# Nanobody variants against a PepSY-like domain protein

The starting design is a 122-residue nanobody (VHH) that sits across several strands and neighbouring loops of a PepSY-like domain-containing protein from Alphaproteobacteria. Every structure and binding outcome here is a computer prediction, and none has been measured.

Target sequence: MTRALSIFAVATGVISLAACERTGPQAPTASAPAAAAAPATTITPTAGPDLPGAVRAVVLTARPGMIISEAELKEREGRRYYDVEGRMADGSDIELDLLETPSGWKVVEVQRDLPWNKVPGRVREAVEGARAGFTPVRVIESTQADDGSVIYELFAEGQPATPALEVRVRDGQAEVLKEVWPH

Starting design: EVQLLESGGGLVQPGGSLRLSCAASGFKVSESVVSWVRQAPGKGPEWVSGITGSLGKTYYADSVKGRFTISRDNSKNTLYLQMNSLRAEDTAVYYCAKDRRFHFSLESIAYRGQGTLVTVSS

Modelled complex:
């Protein structure tokens, strides 16, 4: 069930980091956390209408017709990221993660809530091979911009918060992952 | 500003029913991934049920499937949890939660309310 929300599994430098929530006011406890060197992530919620025009333009170029609902500015290790959420015309949920670069904002990950019948046949075949008869109740597709790989998180009934299987498609080949993809 | 206000908790006998409500403001329930999460005394949080954005697809933990029903009223921006056939192990503080992402993750919960206590006891 450990789901580290890493938005940075983009570049080679898969920057999986797990600042999943803001902590409230706190006195430091005596124990240094295992993440004492962990970089601080600053998260600033941004309503859709307040999204910077440059970010909006990149999102809508990548996904024409997306209706943007909300976003978050994340700052970590001197880098700025935008996580932009919304829906497609068919009502399906979508999120784009963007990294600020010297030449502008770049999409680094796209995640979709995808119906099982829209999952590529290679993925469905790999799932059948790994777990015969398994049909997920939810699928999240995550496309990585740096190498074009696509990760499919497949969720079983009754456990929709933890993937039962993950399949990576890279270079046209589907592979069931032995370890959970870092998010 | 995002706010979530839970209500409807109370004391109920085993086999009884309760309906929890969560009034939301600062965001549209119809466009968000929202969940019910519970925390029993002395235990860690447990994800209970969730509903996705525009399509409103519903999901349940095995421990509550068939007994609990999540729903929303988009015109009132309110999330509900109908709890039937309650058992002692359902005793917990129940929280309405908005996820920062569209995953149902306890670690990525961006906002939650103060909670409402449900006690199932003879």
């Amino acid at each position: 069930m450990t789901r580290a929300l890493s938005i940075f599994a983009v570049a080679t430098g898969v920057i999986s980091l797990a600042a999943c929530e803001r902590t409230g006011p706190q006195a430091p406890t005596a124990s240094a956390p295992a993440a004492a060197a962990a970089p601080a992530t600053t998260i600033t919620p941004t309503a859709g209408p307040d999204l910077p025009g440059a970010v909006r333009a990149v999102v809508l170029t990548a996904r024409p017709g997306m209706i943007i609902s909300e976003a978050e500015l994340k700052e970590r290790e001197g880098r700025r990221y935008y996580d932009v959420e919304g829906r497609m015309a068919d009502g399906s949920d979508i999120e784009l993660d963007l990294l600020e670069t010297p030449s502008g904002w770049k999409v680094v990950e796209v995640q979709r809530d995808l119906p099982w019948n829209k999952v590529p046949g290679r993925v469905r075949e790999a799932v059948e091979g790994a777990r015969a008869g398994f049909t997920p109740v939810r699928v999240i597709e995550s496309t990585q911009a740096d190498d074009g790989s696509v990760i499919y998180e497949l969720f079983a009934e009754g456990q929709p918060a933890t993937p039962a299987l993950e399949v990576r498609v890279r270079d046209g080949q589907a592979e069931v992952l032995k370890e959970v993809w870092p998010h | 500003e995002v706010q979530l206000l839970e209500s409807g908790g109370g004391l109920v006998q085993p086999g009884g029913s309760l309906r929890l409500s969560c009034a939301a403001s600062g965001f549209k329930v119809s466009e968000s991934v929202v969940s019910w999460v519970r925390q029993a005394p002395g235990k860690g949080p447990e994800w209970v049920s969730g509903i996705t954005g525009s399509l409103g697809k519903t999901y349940y933990a095995d421990s509550v499937k068939g007994r609990f029903t999540i729903s929303r009223d988009n015109s009132k921006n309110t999330l509900y949890l109908q709890m039937n056939s309650l058992r002692a192990e359902d005793t917990a503080v129940y929280y309405c939660a908005k996820d920062r992402r569209f995953h149902f993750s306890l670690e990525s919960i961006a906002y939650r309310g103060q909670g409402t206590l449900v006690t199932v006891s003879s």

Residues are numbered sequentially along each chain, not by an antibody scheme. In the binder's CDR3, K98 forms a salt bridge with target E70, F102 lies among target strand residues, and H103 hydrogen-bonds to target E153. CDR2 meets target G91, D93, V137 and R138, while framework residues W47, D62 and K65 reach the target loop from E157 to P160. Each variant is made from the best design so far, called the parent sequence.

## 1. R101G

Binder R101, in CDR3, holds its positive charge close to that of target K74. The R101G mutation increases the predicted affinity and enters the parent sequence.

Glycine only grazes target E85 and E95. The gain probably comes from relieving charge repulsion, and perhaps from giving the loop more freedom to bend.

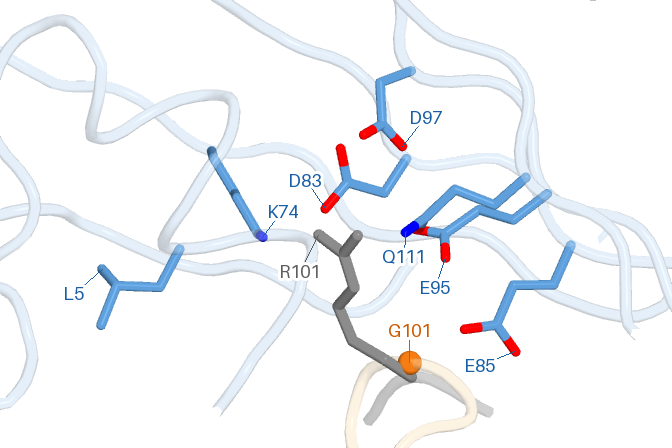
R101G, with the old side chain in gray, the new residue in orange and target residues, including K74, E85 and E95, in blue. Each close-up shows one of several predicted models, with close polar atoms joined by dashes; the description keeps to bonds found in a majority of the models.

## 2. S108T and Y111N

Both mutations fall late in CDR3, where S108 has no lasting target contact and Y111 just brushes target P45. Together they are predicted to leave the nanobody binding much less tightly, and neither is kept.

Neither new residue holds a target contact. The contacts do not explain so large a loss, and it cannot be assigned to either mutation.

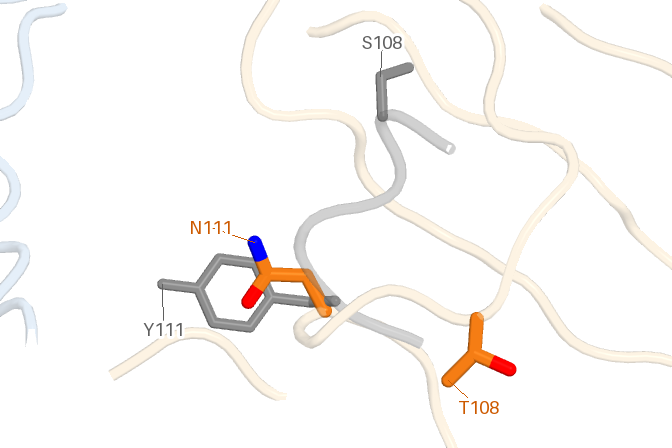
S108T and Y111N, with the old binder laid onto the new pose and no target residue near enough to draw.

## 3. F102T

In CDR3, F102 rests against target I94, E95, Q111, R112, D113 and I140, and its backbone hydrogen-bonds to target R138. Relative to the parent sequence, F102T weakens the modelled association and is dropped.

Threonine keeps the backbone bond but covers only target D93 and I94. Elsewhere, binder S54 loses its hydrogen bond to target D93, and gains such as a salt bridge from binder K98 to target E85 do not compensate. A small, polar side chain probably leaves too much of this surface uncovered.

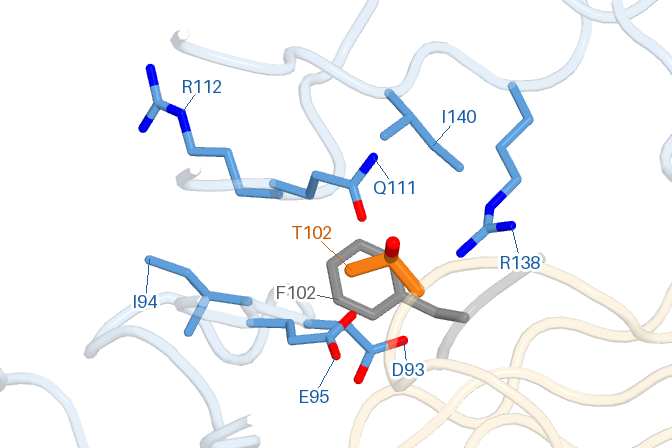
F102T among target D93, I94, E95, Q111, R112, R138 and I140.

## 4. F104Y

This mutation adds a hydroxyl to CDR3 residue F104, whose ring lies against target R138, P160 and A161. The change greatly decreases the predicted affinity, so phenylalanine stays.

The variant cannot be placed reliably on the target, so its contacts are unknown. One possibility is that the site has no room or hydrogen-bonding partner for the hydroxyl.

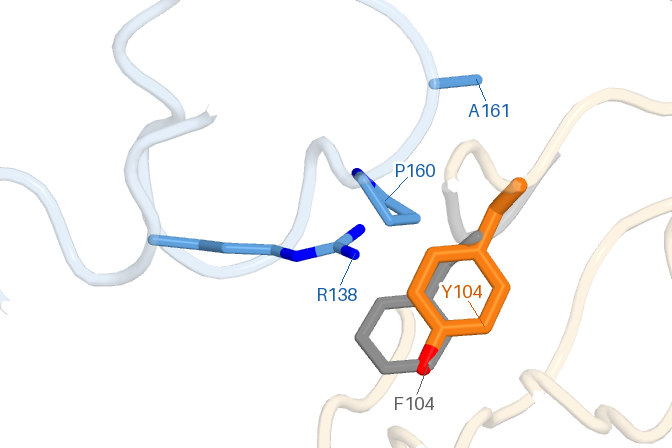
F104Y beside target R138, P160 and A161.

## 5. F102L and Y111K

These CDR3 mutations replace F102, which covers the target patch around I94, Q111 and I140, and Y111, which skims target P45. The pair is expected to leave the nanobody binding more tightly, and both join the parent sequence.

L102 fits against target D93, I94, Q111 and R112 and retains the backbone bond to R138, while K111 has no stable partner. Leucine plausibly supplies nonpolar bulk that threonine lacks, but neither mutation is tested alone, so the credit belongs to the pair.

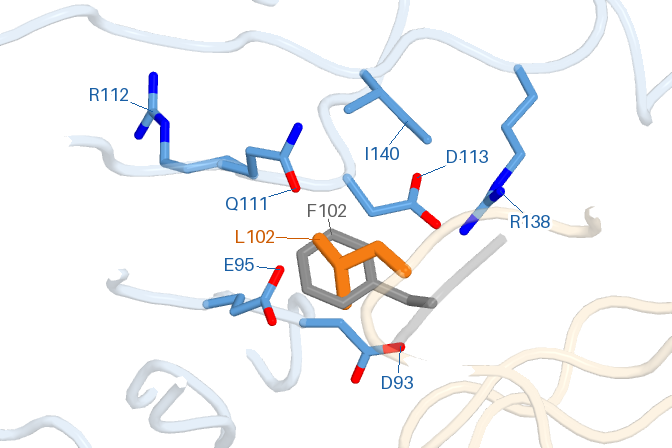
F102L with target residues including D93, Q111, R112 and R138.

## 6. T52N

T52, in CDR2, makes only glancing contact with target D93, D113 and R138. T52N sharply weakens the computed association, and the parent sequence stands.

Asparagine hydrogen-bonds to target D113, but the nanobody shifts and binder S32 loses its hydrogen bond to target E70. Binder R100 also moves away from the like charge of target K74. The new bond seems to come at the expense of the overall fit.

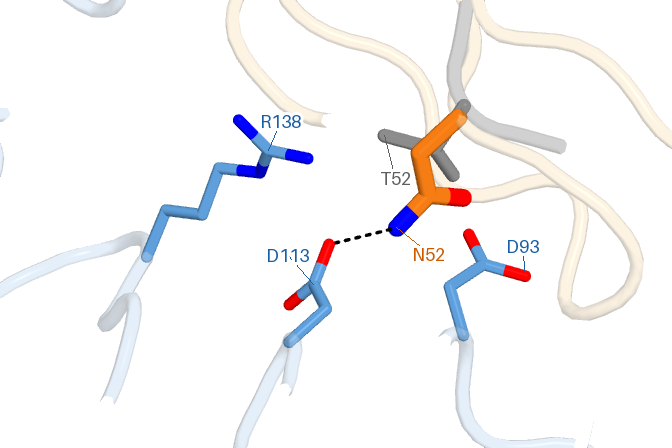
T52N near target D93, D113 and R138.

## 7. K57F and L102T

K57 in CDR2 lightly touches target V137, and L102 in CDR3 sits against target D93, I94, Q111 and R112. The double mutation greatly decreases the predicted affinity and is discarded.

F57 finds no lasting contact, and T102 keeps only target D93 and the backbone bond to R138. Binder L55 gains contact with target S92, but binder S32 and S54 lose hydrogen bonds to target E70 and G91, respectively. The result fits the earlier loss with threonine at 102, although K57F may contribute.

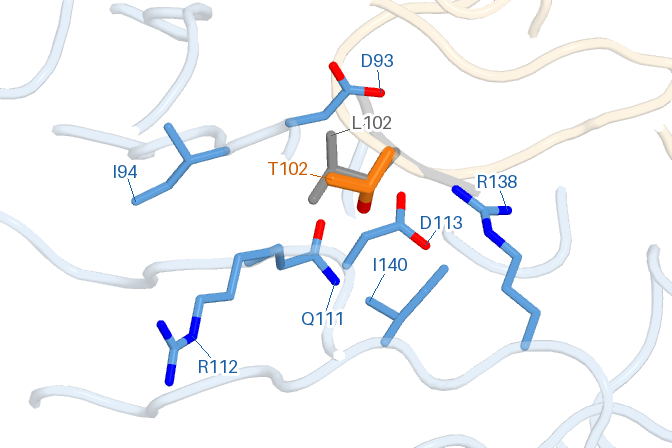
L102T with target residues including D93, I94, Q111 and R112.

## 8. G53A

G53, in CDR2, hydrogen-bonds through its backbone to target D93. In the model, G53A leaves the nanobody binding about as tightly as before, and glycine is retained.

Alanine makes the same bond, though neighbouring S54 loses its bond to the backbone of target G91. The methyl group is probably tolerated because this position works through its main chain.

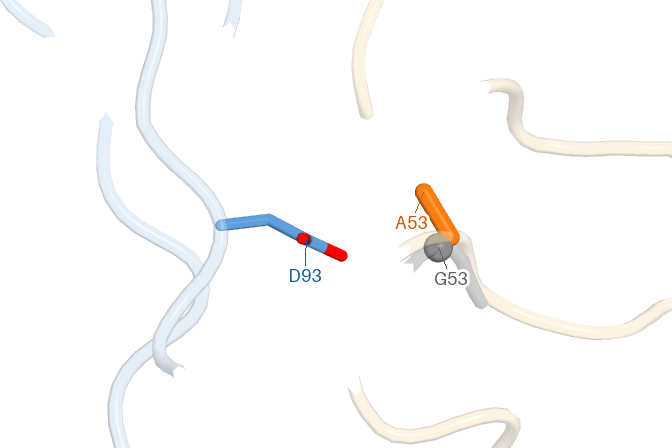
G53A next to target D93.

## 9. R100Y

CDR3 residue R100 lies along target I43 and E72, forming a salt bridge with E72 while also sitting near the positive K74. R100Y severely weakens the predicted association, so arginine stays.

No dependable binding geometry emerges for this variant. Tyrosine cannot replace the salt bridge, which suggests that pairing with target E72 is worth more than any repulsion from K74 costs.

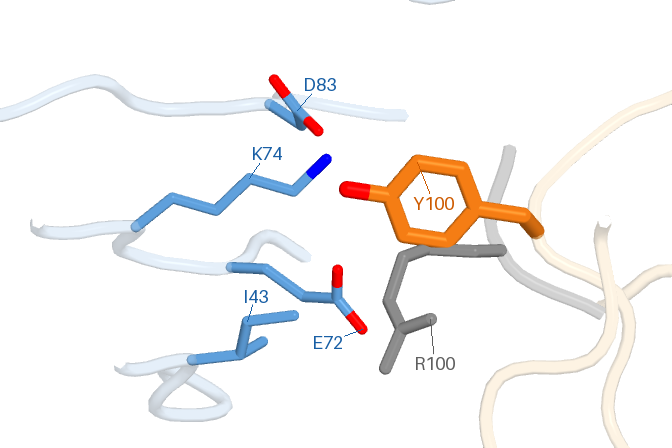
R100Y laid onto the earlier design's pose, with target I43, E72, K74 and D83.

## 10. G101K

In the parent sequence, the backbone of CDR3 residue G101 now hydrogen-bonds to target E85. The G101K change decreases the computed affinity and is not kept.

Lysine forms salt bridges with target E95, D97 and E109, yet the backbone bond is no longer seen. Exposed salt bridges often yield little, because the charges must give up contact with water. With both arginine and lysine ranking below glycine, this position may need flexibility more than charge.

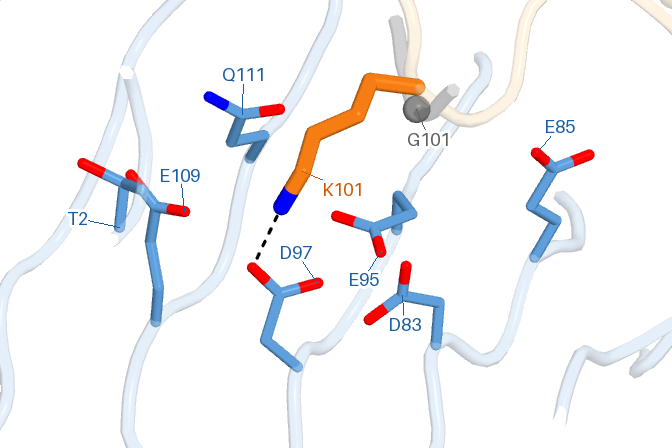
G101K with target residues including E85, E95, D97 and E109.

## 11. D99H

D99, in CDR3, has no persistent contact with the target. D99H is predicted to make the nanobody bind more tightly and becomes part of the parent sequence.

Histidine has no steady target partner either, and the only contact gained is between framework W47 and target A161. The effect is probably indirect, perhaps through the shape of CDR3 or the removal of a negative charge near an acidic target surface.

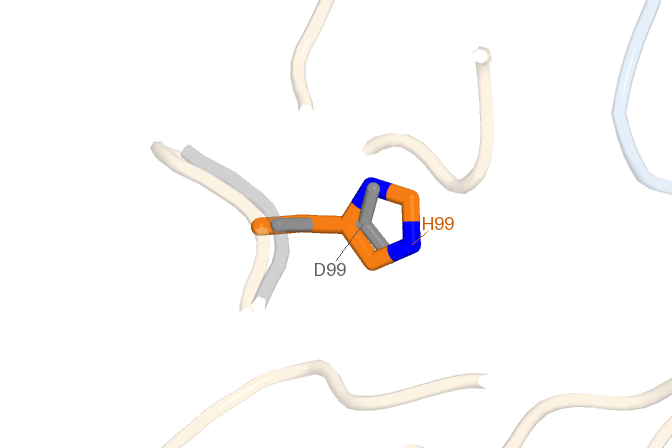
D99H, with the old binder laid onto the new pose and no target residue close enough to show.

## 12. F104M

This variant puts a flexible, nonpolar chain in place of the F104 ring, which contacts target R138, P160 and A161. Relative to the parent sequence, F104M hardly alters the modelled association and is not adopted.

Methionine reaches the same residues, though only lightly. Nonpolar character may therefore matter more here than the ring itself.

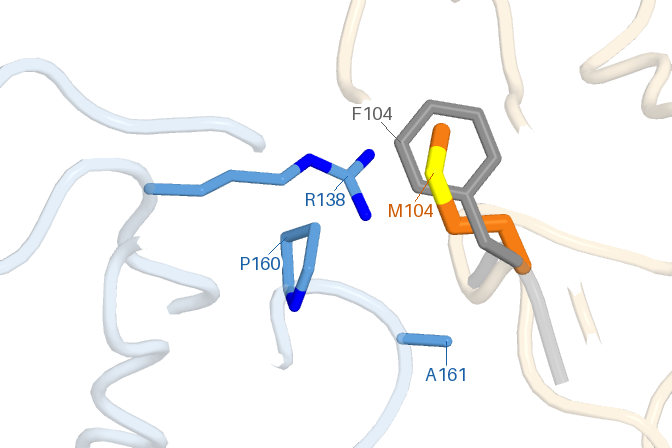
F104M beside target R138, P160 and A161.

## 13. S32P and S105M

S32 in CDR1 now only brushes target E70, and S105 in CDR3 grazes target A161. The two mutations leave the predicted affinity about the same, and both serines remain.

The new residues make the same faint contacts, while binder S54 no longer rests against target G91. Both positions appear to have room for other side chains.

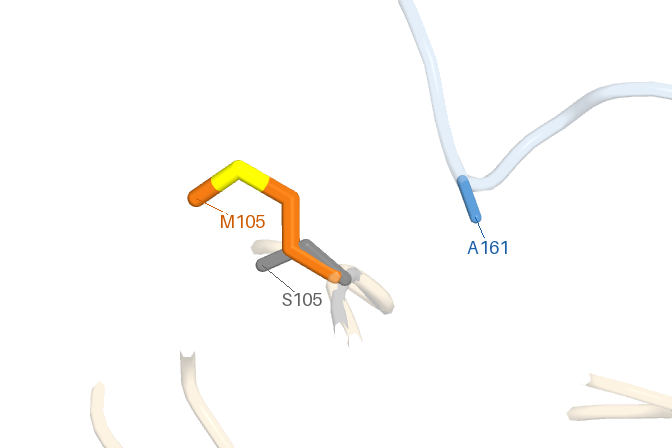
S105M near target A161, with the old binder laid onto the new pose.

## 14. S32H and S105L

The same serines, in light contact with target E70 and A161, become histidine and leucine. This variant is expected to bind about as tightly as the parent sequence, which is retained.

H32 leans on target E70 and hydrogen-bonds to E70 and E85, while L105 skims target R3, A161 and T162. Binder F104, however, loses its contact with target R138, so gains and losses may cancel.

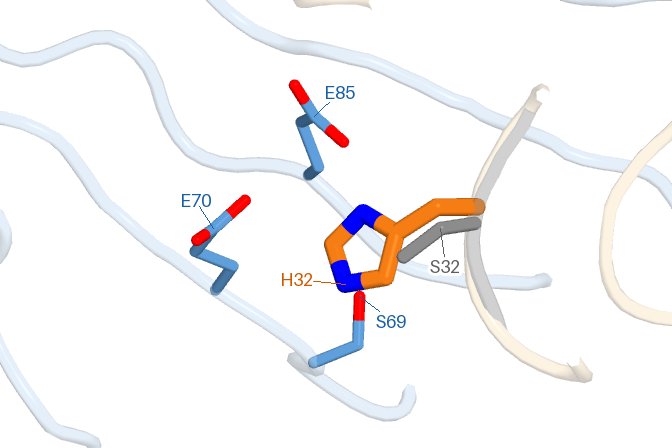
S32H with target S69, E70 and E85.

## 15. F104Y

F104 still lies against target R138, P160 and A161, but the parent sequence has acquired D99H, F102L and Y111K since variant 4. In this background F104Y weakens the predicted association, and phenylalanine again stays.

Tyrosine keeps only target A161. Binder L102 loses target I94, and binder S54 trades close contact with target G91 for a hydrogen bond to D93. Losses in two backgrounds suggest that the hydroxyl itself suits this site poorly.

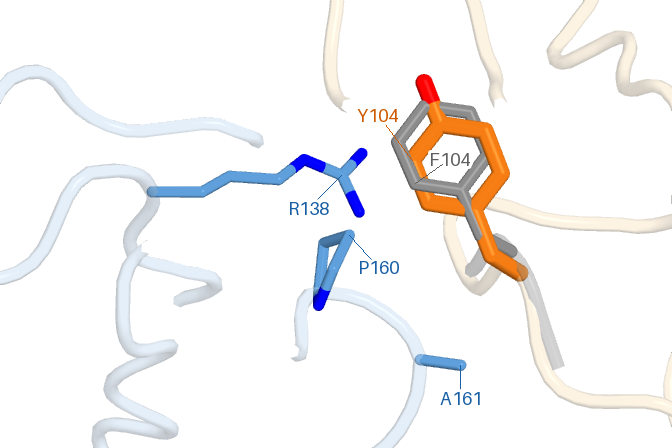
F104Y with target R138, P160 and A161.

## The best design

Variant 11 is the best overall. It carries D99H, R101G, F102L and Y111K, all in CDR3. Its predicted binding is far better than that of the starting design, and its interface is modelled with confidence.

Final sequence: EVQLLESGGGLVQPGGSLRLSCAASGFKVSESVVSWVRQAPGKGPEWVSGITGSLGKTYYADSVKGRFTISRDNSKNTLYLQMNSLRAEDTAVYYCAKHRGLHFSLESIAKRGQGTLVTVSS

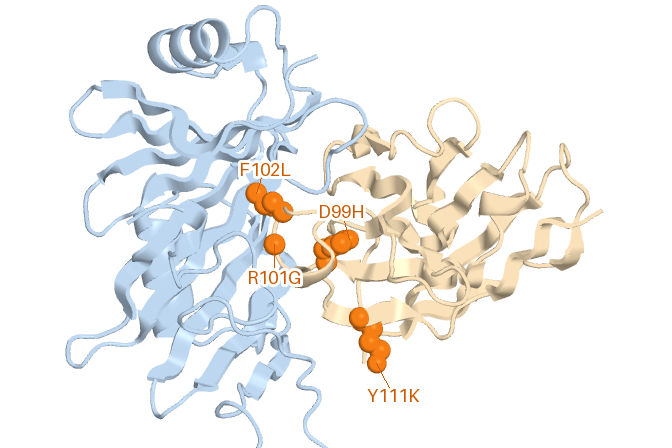
The whole final complex, with the target in pale blue, the binder in pale orange and side chains that differ from the start as orange spheres.

## What this target wants from a binder

The predictions favor sizeable nonpolar side chains at two binder positions: leucine or phenylalanine at 102, against target I94, Q111 and R112, and phenylalanine or methionine at 104, beside target P160 and A161. They also favor arginine at 100 to pair with target E72, glycine at 101, and histidine over aspartate at 99.

Several unvaried binder residues support the modelled interface. K98 and K65 form salt bridges with target E70 and E157, H103 hydrogen-bonds to target E153, W47 and Y59 lie against target P160, and S54 bonds to target G91 and D93. Binder positions 32, 53 and 105 accept the substitutions tried without clear gain.

The predictions argue against asparagine at 52, tyrosine at 100 or 104, a long positive side chain at 101 and threonine at 102. They also disfavor S108T with Y111N, for reasons the contacts leave open. A new hydrogen bond or salt bridge does not by itself improve predicted binding, so each is best weighed against the contacts it displaces.